Researcher: The target is the Trifolieae protein named Replication protein A 70 kDa DNA-binding subunit B/D first OB fold domain-containing protein.

Target sequence: MAGRFDFLCDAVPGRTSWRFKVRVSRIWEVTGYMRADQVNAVEMVLLDSKGGKIQATLRKQLLYLFQRMLEEELVYVMSFFTVTPSSGAYRSTHHPYKLVFQMKTRIELCESPEIPRYGLSLSTIAEISAVRG

Starting antibody Fv: VH: QVQLVQSGAEVKKPGASVKVSCKAFGYTFTYYFMHWVRQAPGQGLEWVGWIYPRKGDTNYAQKFQGRVTMTRDTSISTAYMELSRLRSDDTAVYYCARDKDFTYIFAIWGQGTMVTVSS VL: DIQMTQSPSSVSASVGDRVTIACRASESIDDGLNWYQQRPGKAPQLLIYAADDLHSGVPSRFSGSGSGTDFTLTINSLQPEDFATYYCQQFFTENITFGGGTKLEIK

The two are predicted to dock like this:
């Protein structure tokens, strides 16, 4: 079904043919253990029209394909991800899973005023504080 | 319809410069990289570089670094490639091509611009 | 830089034949390979991207396979309009390279 979008709240491991319309609400570089001057990955928080949020990882090997297009606040149609458990000390969303970019991942810049600009809700803020606390 | 329309053929002398244009139709020009690829007569394809029209930043193949300049005019949805200090082995058809999804997959091609460098 | 070697450089075949064209990368490129068709006097056209994904509008008689270093383009039931030169292209690195091409001639 061309033109239909999946929602972030439904993301689960085992399926890769996802198609999301999302805003990049945060984006940041992660440096390597041994080389603080080298980018090891780019991390981001994606927000969809239902207010769902998920963290996504762009690993070092794929930076050249995607990093220059990805900007905070812009809206994209993004598809084809690996979905994996979200873990570690640096969780930025409540979602139990995260998206991982792969060679076949596609991103297309688009217009979508219906996706919230700031990407946070009162519930989301409380959830982040509790997890970190 | 998505279409790329390039400027006409050019004949140049060695040492001169050439500027080829590529006008985009049917899509949002600033959303996609624009690539340039050339093909010498009877030869294969050679990537020259890309421009990202939204930001204006570029990436050139090392062979062309220092001789090629890619620019754009977003008000008329047009990309440009200028090649300087021409020599006879720059004789080629120069294509613009739009990538598919920022993945160097050249889904849409212009018709090509023949550039001939001869004394 | 990643070198792409196509073989054969040319092939003659009849309408209805099955044709295979090979492309080898000098190092692993995972599935980061595209195939293009160029008819005489025309711009190249995308056939297959990411090793095995068929571009929209391309006939199903075209298929791609392979990963790592060895890739194949297959044309099942060759048609007269398939007379062209075929190029592979890697996009595993930002230093884009093409194969040398394979010219398909109709007997």
């Amino acid at each position: 079904m061309a033109g239909r979008f999946d929602f972030l709240c439904d993301a689960v491991p085992g399926r890769t043919s996802w198609r999301f319309k999302v805003r990049v609400s945060r984006i940041w570089e992660v440096t390597g253990y041994m080389r603080a001057d080298q980018v090891n990955a780019v991390e981001m928080v994606l927000l969809d029209s239902k207010g769902g949020k998920i963290q996504a990882t762009l690993r070092k090997q794929l930076l050249y394909l995607f990093q220059r297009m990805l900007e905070e606040e812009l809206v994209y149609v993004m598809s084809f991800f690996t979905v994996t458990p979200s873990s570690g000390a640096y969780r930025s969303t409540h979602h139990p899973y995260k998206l991982v970019f792969q060679m076949k991942t596609r991103i297309e810049l688009c217009e979508s005023p219906e996706i919230p600009r700031y990407g946070l809700s009162l519930s989301t803020i409380a959830e982040i504080s509790a997890v970190r606390g | 319809q998505v279409q790329l329309v390039q400027s006409g053929a050019e004949v140049k002398k060695p040492g001169a410069s050439v500027k080829v244009s590529c006008k985009a139709f049917g899509y949002t020009f600033t959303y996609y990289f624009m690539h340039w690829v050339r093909q010498a007569p009877g030869q294969g394809l050679e990537w020259v570089g890309w421009i990202y029209p939204r930001k204006g930043d570029t990436n050139y193949a090392q062979k062309f670094q220092g001789r090629v300049t890619m620019t754009r005019d977003t008000s008329i949805s047009t990309a440009y490639m200028e090649l300087s200090r021409l020599r006879s082995d720059d004789t080629a058809v120069y294509y613009c091509a739009r990538d598919k999804d920022f993945t160097y997959i050249f889904a849409i091609w212009g018709q090509g611009t023949m550039v001939t460098v001869s004394s | 830089d990643i070198q792409m070697t196509q073989s054969p450089s040319s092939v003659s075949a009849s309408v209805g034949d099955r044709v295979t064209i090979a492309c080898r990368a000098s190092e692993s490129i995972d599935d980061g390979l595209n195939w293009y068709q160029q008819r005489p006097g025309k711009a190249p056209q995308l056939l297959i991207y990411a090793a095995d994904d068929l571009h929209s509008g391309v006939p199903s008689r075209f298929s791609g396979s392979g990963s790592g270093t060895d890739f194949t383009l297959t044309i099942n039931s060759l048609q007269p309009e398939d007379f062209a030169t075929y190029y592979c292209q890697q996009f595993f690195t930002e230093n884009i390279t093409f194969g040398g091409g394979t010219k398909l001639e109709i007997k």

Modeller: Every structure here, and every gain, loss or lack of change, is computed rather than measured.

Researcher: The first design combines H:Y31I in CDR-H1 with H:Y52F in CDR-H2, numbering sequentially along the antibody's heavy (H:) and light (L:) chains. How does it fare?

Modeller: Predicted affinity falls sharply from the starting design, which remains the running best. H:Y31 originally rests against target L109 and C110, while H:Y52 only grazes target R68, M69 and L109. Isoleucine replaces a broad ring with a shorter, branched side chain, and phenylalanine removes a hydroxyl. The altered antibody cannot be placed reliably on the target, so its contacts are unknown. Losing the ring at H:31 is a plausible cause, but this pair does not separate the effects.

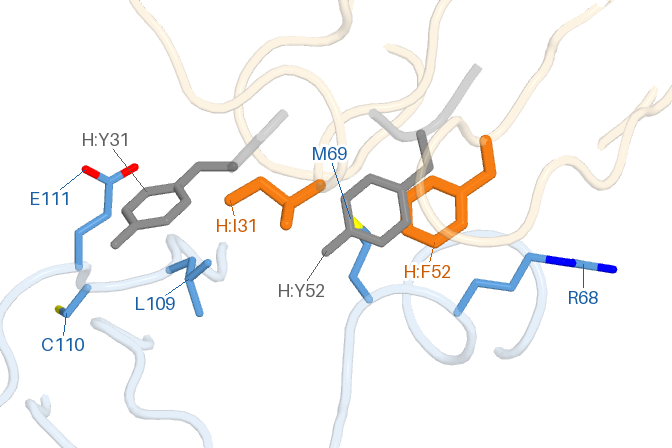
H:Y31I and H:Y52F near target R68, M69, L109 and C110, with old side chains in gray, new ones in orange and target residues in blue. Throughout, dashed lines are the polar contacts of just the one model drawn; the text goes by what most predictions agree on, which may be fewer bonds.

Researcher: What does L:T93I, in CDR-L3, do?

Modeller: Predicted binding is weaker than for the running best. L:T93 makes a backbone hydrogen bond to Y64, in a target helix, and isoleucine keeps it, as expected of a bond that does not use the side chain. Elsewhere, H:F102 gains contact with target T105, and H:K55 loses contact with target E71. Trading a polar side chain for a larger hydrophobic one may shift the fit, but the contacts do not clearly explain the decline.

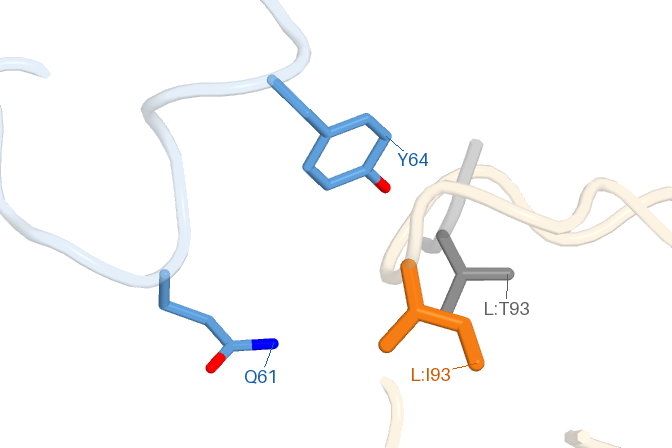
L:T93I beside target Q61 and Y64.

Researcher: And L:T93I together with a substitution at its neighbour, L:E94N?

Modeller: That design comes out far behind the running best in the prediction. L:E94 normally lies against target Y64, next to the backbone bond from L:T93, and with both changed there is no dependable bound arrangement. Since L:T93I alone costs less, asparagine seems to add harm in this combination. It is shorter than glutamate and uncharged, and either difference could matter.

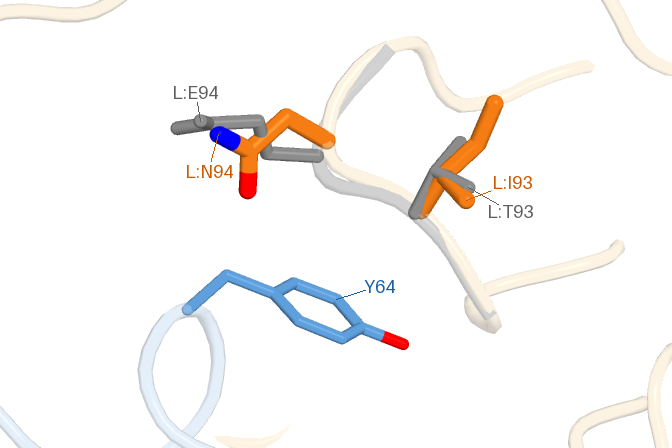
L:T93I and L:E94N with target Y64.

Researcher: How about pairing H:Y31T with L:G32V, in CDR-L1?

Modeller: Predicted binding is much weaker, and the antibody's position on the target becomes uncertain. Threonine offers far less surface than the tyrosine that covers target L109 and C110. L:G32 just brushes target M103, and valine there could crowd the interface or restrict a backbone that glycine leaves flexible. This design alone cannot apportion the loss.

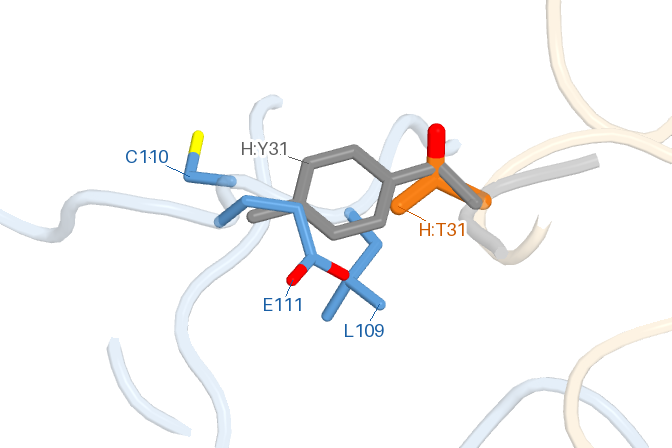
H:Y31T next to target L109, C110 and E111.

Researcher: What happens with H:Y32V, in CDR-H1?

Modeller: Predicted affinity falls steeply. H:Y32 hydrogen-bonds to E108, on a target strand. Valine has neither the reach nor a polar group to replace that bond, and no trustworthy complex emerges. The tyrosine appears important, though its ring and hydroxyl disappear together here.

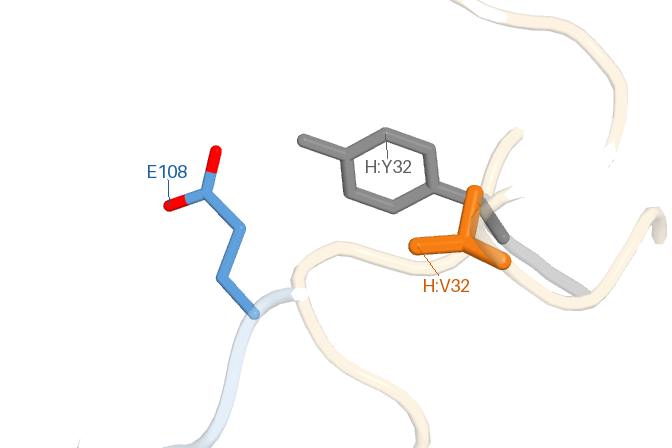
H:Y32V with target E108.

Researcher: What about H:Y31T by itself?

Modeller: It comes out far behind in the prediction, again without a reliable placement. So this substitution is enough for a large loss without L:G32V, whose own effect remains unknown. Both the isoleucine and threonine designs put a short, branched residue at H:31, and both fare badly. I infer that the surface at target L109 and C110 suits tyrosine's reach and broad face.

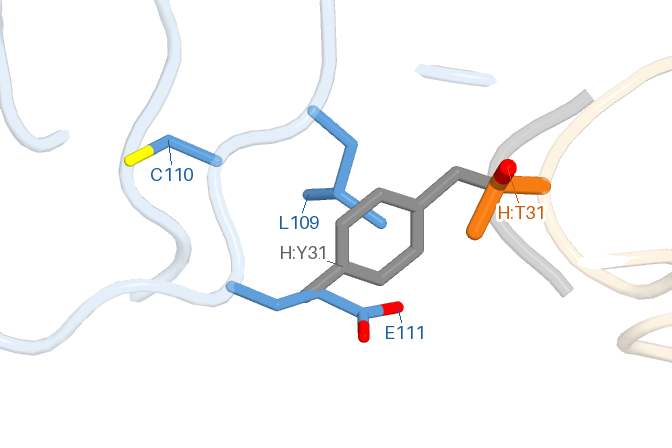
H:Y31T alongside target L109, C110 and E111.

Researcher: Take L:G32Q with L:D52Y, in CDR-L2. What is the result?

Modeller: Predicted binding is far weaker. In the running best, L:D52 forms a salt bridge with target K104, and tyrosine removes the charge needed for it. Glutamine meanwhile adds a long side chain where glycine sits at the edge of target M103. Lost attraction or crowding could be responsible, but the new complex is too uncertain to tell.

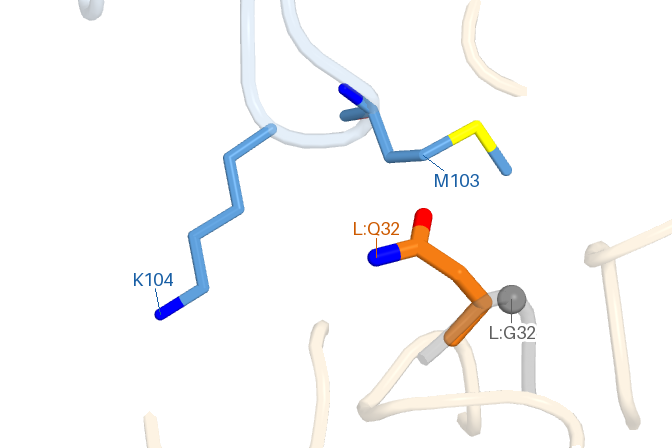
L:G32Q near target M103 and K104.

Researcher: How does H:Y32F do when combined with H:D57G, in CDR-H2?

Modeller: Predicted affinity falls, so the starting design is still the running best. Phenylalanine keeps the ring but lacks the hydroxyl for bonding to target E108, and glycine removes the carboxylate that pairs with target R68. No new contacts can be assigned with confidence. The loss is smaller than with H:Y32V, which hints that the ring has value of its own, although the second substitution clouds that comparison.

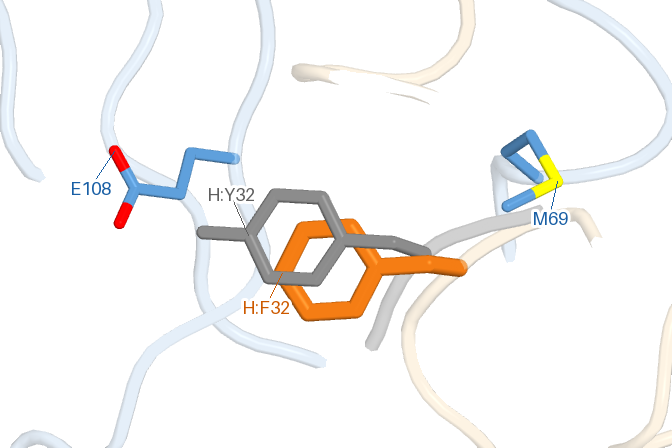
H:Y32F with target M69 and E108.

Researcher: What does H:T103G do in CDR-H3?

Modeller: Predicted affinity rises, and this becomes the running best. Threonine sits against L65 and F66 on the target helix, whereas glycine only skims L65. Elsewhere, H:Y31 picks up contact with target E111. Reduced local contact does not itself explain a gain. Perhaps the branched threonine is an awkward fit, or glycine's backbone freedom lets the loop settle more comfortably.

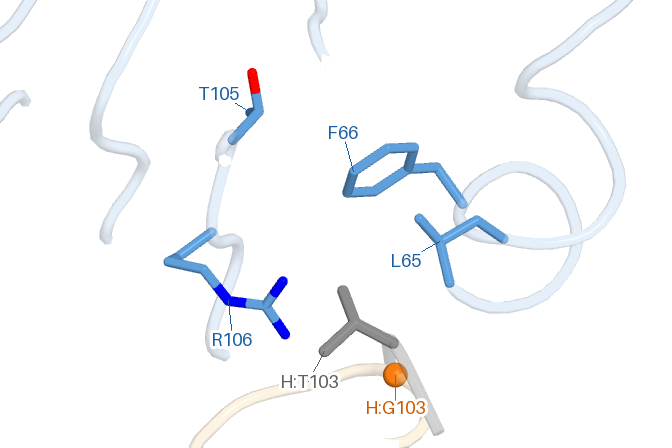
H:T103G among target L65, F66, T105 and R106.

Researcher: With H:T103G carried forward, what comes of H:Y52W plus L:F92Y, in CDR-L3?

Modeller: Predicted binding is essentially unchanged, and neither is kept. In the running best, H:Y52 leans on target M69, and the larger tryptophan reaches target L109 as well. Tyrosine at L:92 preserves phenylalanine's backbone hydrogen bond to target Y64 and its packing against target M103. Both sites seem to tolerate another aromatic residue, unless opposing effects cancel, and the added contact brings no evident benefit.

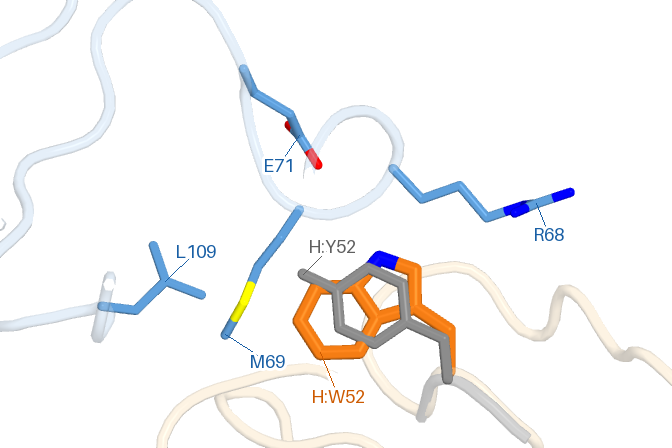
H:Y52W near target R68, M69, E71 and L109.

Researcher: And L:F91Y, also in CDR-L3?

Modeller: It comes out about level in the prediction, so the running best stands. Either residue makes a backbone hydrogen bond to target Y64 and nestles against target L65 and M103. The shared ring presumably does the work on these hydrophobic side chains, with the hydroxyl adding little.

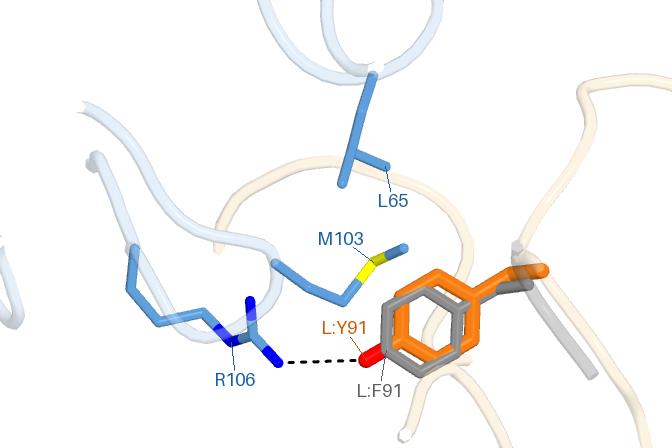
L:F91Y beside target L65, M103 and R106.

Researcher: Suppose L:F91Y comes with H:Y104M, in CDR-H3?

Modeller: Predicted binding is stronger, and both substitutions join H:T103G in the running best. Methionine lies against target Y64 and L65, as tyrosine does before it, and the contacts at L:91 are unchanged. L:A50 also gains a backbone hydrogen bond to target K104. Because L:F91Y alone is neutral, the comparison points to H:Y104M, at least with L:Y91 present. Its slimmer, flexible hydrophobic side chain may fit the helix better than a rigid ring.

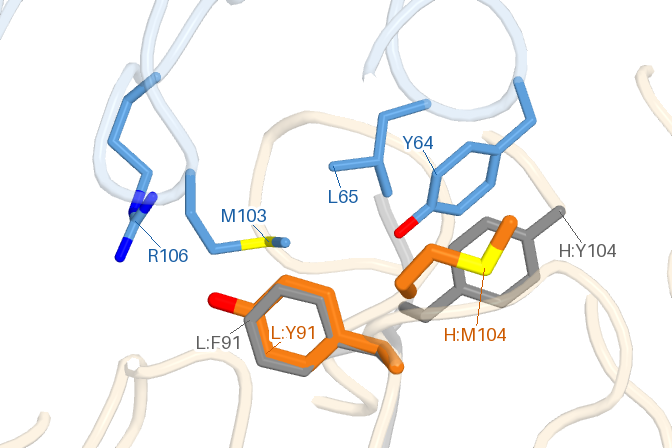
L:F91Y and H:Y104M with target Y64, L65, M103 and R106.

Researcher: On that background, what is the effect of L:E94L?

Modeller: The design comes out behind in the prediction, so glutamate stays. Leucine still touches target Y64, but the backbone bond between L:A50 and target K104 disappears. A hydrophobic residue beside an aromatic ring is not automatically an improvement. Together with the earlier design containing polar L:E94N, this suggests that glutamate's length or charge is useful, though no salt bridge is seen for it.

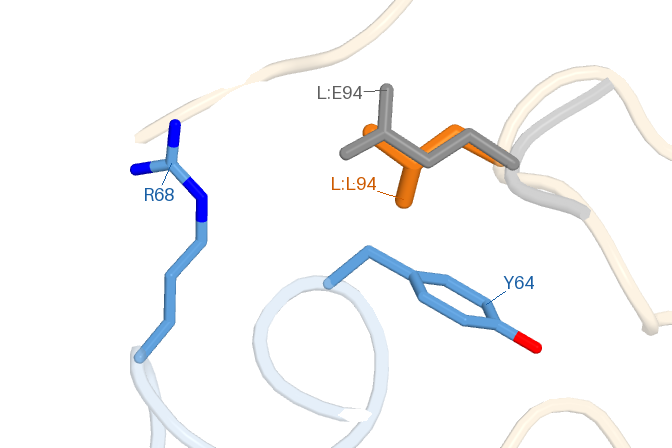
L:E94L next to target Y64 and R68.

Researcher: What about H:D99E and H:F102N, both in CDR-H3?

Modeller: Predicted affinity rises sharply, and both are carried into the running best. H:D99 has no consistent contact with the target, but glutamate, one methylene longer, reaches a salt bridge with target R68. H:F102 rests on target L65, F66 and R106. Asparagine instead fits against target F66, R106 and I107, making a backbone hydrogen bond to R106 and a hydrogen bond to the backbone of I107. A small amide suits the exposed backbone groups of a strand, which a phenyl ring cannot satisfy.

H:M104 also gains contact with target R68. Meanwhile, H:K55 loses its hydrogen bond to the backbone of target R68, along with its packing and salt bridge with target E71. The new interactions apparently outweigh these losses, but neither substitution can take the credit alone.

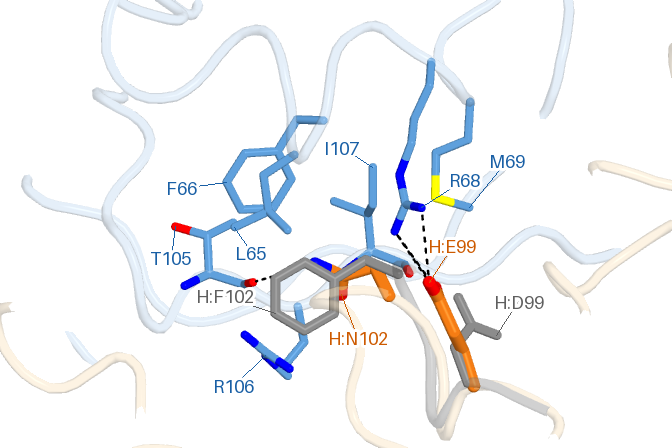
H:D99E and H:F102N among target L65, F66, R68, R106 and I107.

Researcher: From there, how does H:E99Y with L:F92L fare?

Modeller: Predicted binding is much weaker, and the running best is retained. Tyrosine cannot reproduce glutamate's salt bridge with target R68. Leucine could in principle keep the backbone bond to target Y64, but it removes the ring lying against target M103. The bound arrangement is unreliable, so either change or both could be responsible.

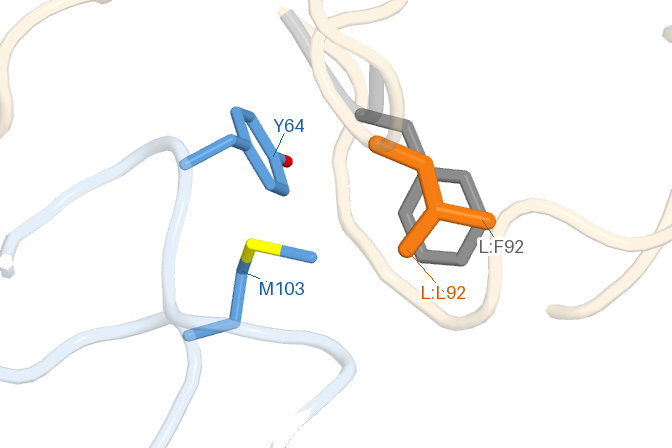
L:F92L beside target Y64 and M103.

Researcher: Which design is best overall?

Modeller: The one carrying H:D99E, H:F102N, H:T103G, H:Y104M and L:F91Y. Its predicted binding is far stronger than the starting design's, and its interface is modelled with confidence.

Final antibody Fv: VH: QVQLVQSGAEVKKPGASVKVSCKAFGYTFTYYFMHWVRQAPGQGLEWVGWIYPRKGDTNYAQKFQGRVTMTRDTSISTAYMELSRLRSDDTAVYYCAREKDNGMIFAIWGQGTMVTVSS VL: DIQMTQSPSSVSASVGDRVTIACRASESIDDGLNWYQQRPGKAPQLLIYAADDLHSGVPSRFSGSGSGTDFTLTINSLQPEDFATYYCQQYFTENITFGGGTKLEIK

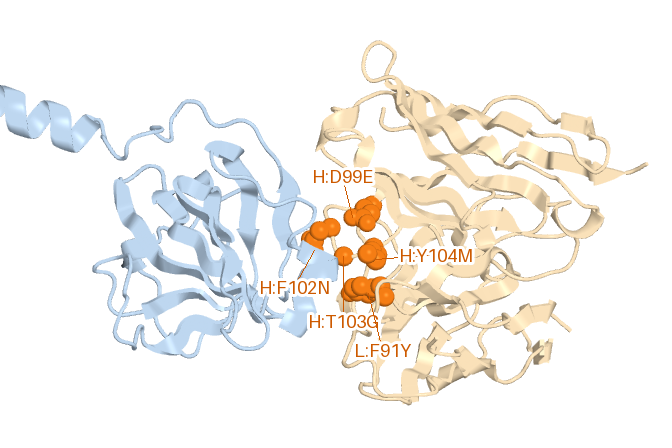
The whole final complex, with the target in pale blue, the antibody in pale orange and side chains that differ from the start as orange spheres.

Researcher: What does this target want from a binder?

Modeller: In CDR-H3, the predictions favor an acid at H:99 long enough to reach target R68, together with a small amide at H:102 that bonds to the target strand at R106 and I107. Beside the target helix, they favor glycine at H:103 and flexible, hydrophobic methionine at H:104.

Around that loop, they favor aromatic residues: H:Y31 against target L109 and C110, H:Y32 bonded to target E108, and rings at L:91 and L:92 against target M103, with backbone bonds to target Y64. Phenylalanine and tyrosine both appear acceptable at those light-chain sites. H:F33, H:W50 and H:Y52 cover target R68 and M69. The best model also pairs L:D52 and L:D53 with target K104, H:R54 with target E71 and H:D101 with target R106, although no design isolates those charges.

The predictions argue against short, branched residues at H:31 or H:32, and against hydrophobic replacements for L:T93 or L:E94. Designs that remove the acid at L:52, H:57 or H:99, or the ring at L:92, or that enlarge L:G32, also lose predicted affinity, but those warnings are less certain because each comes from paired substitutions.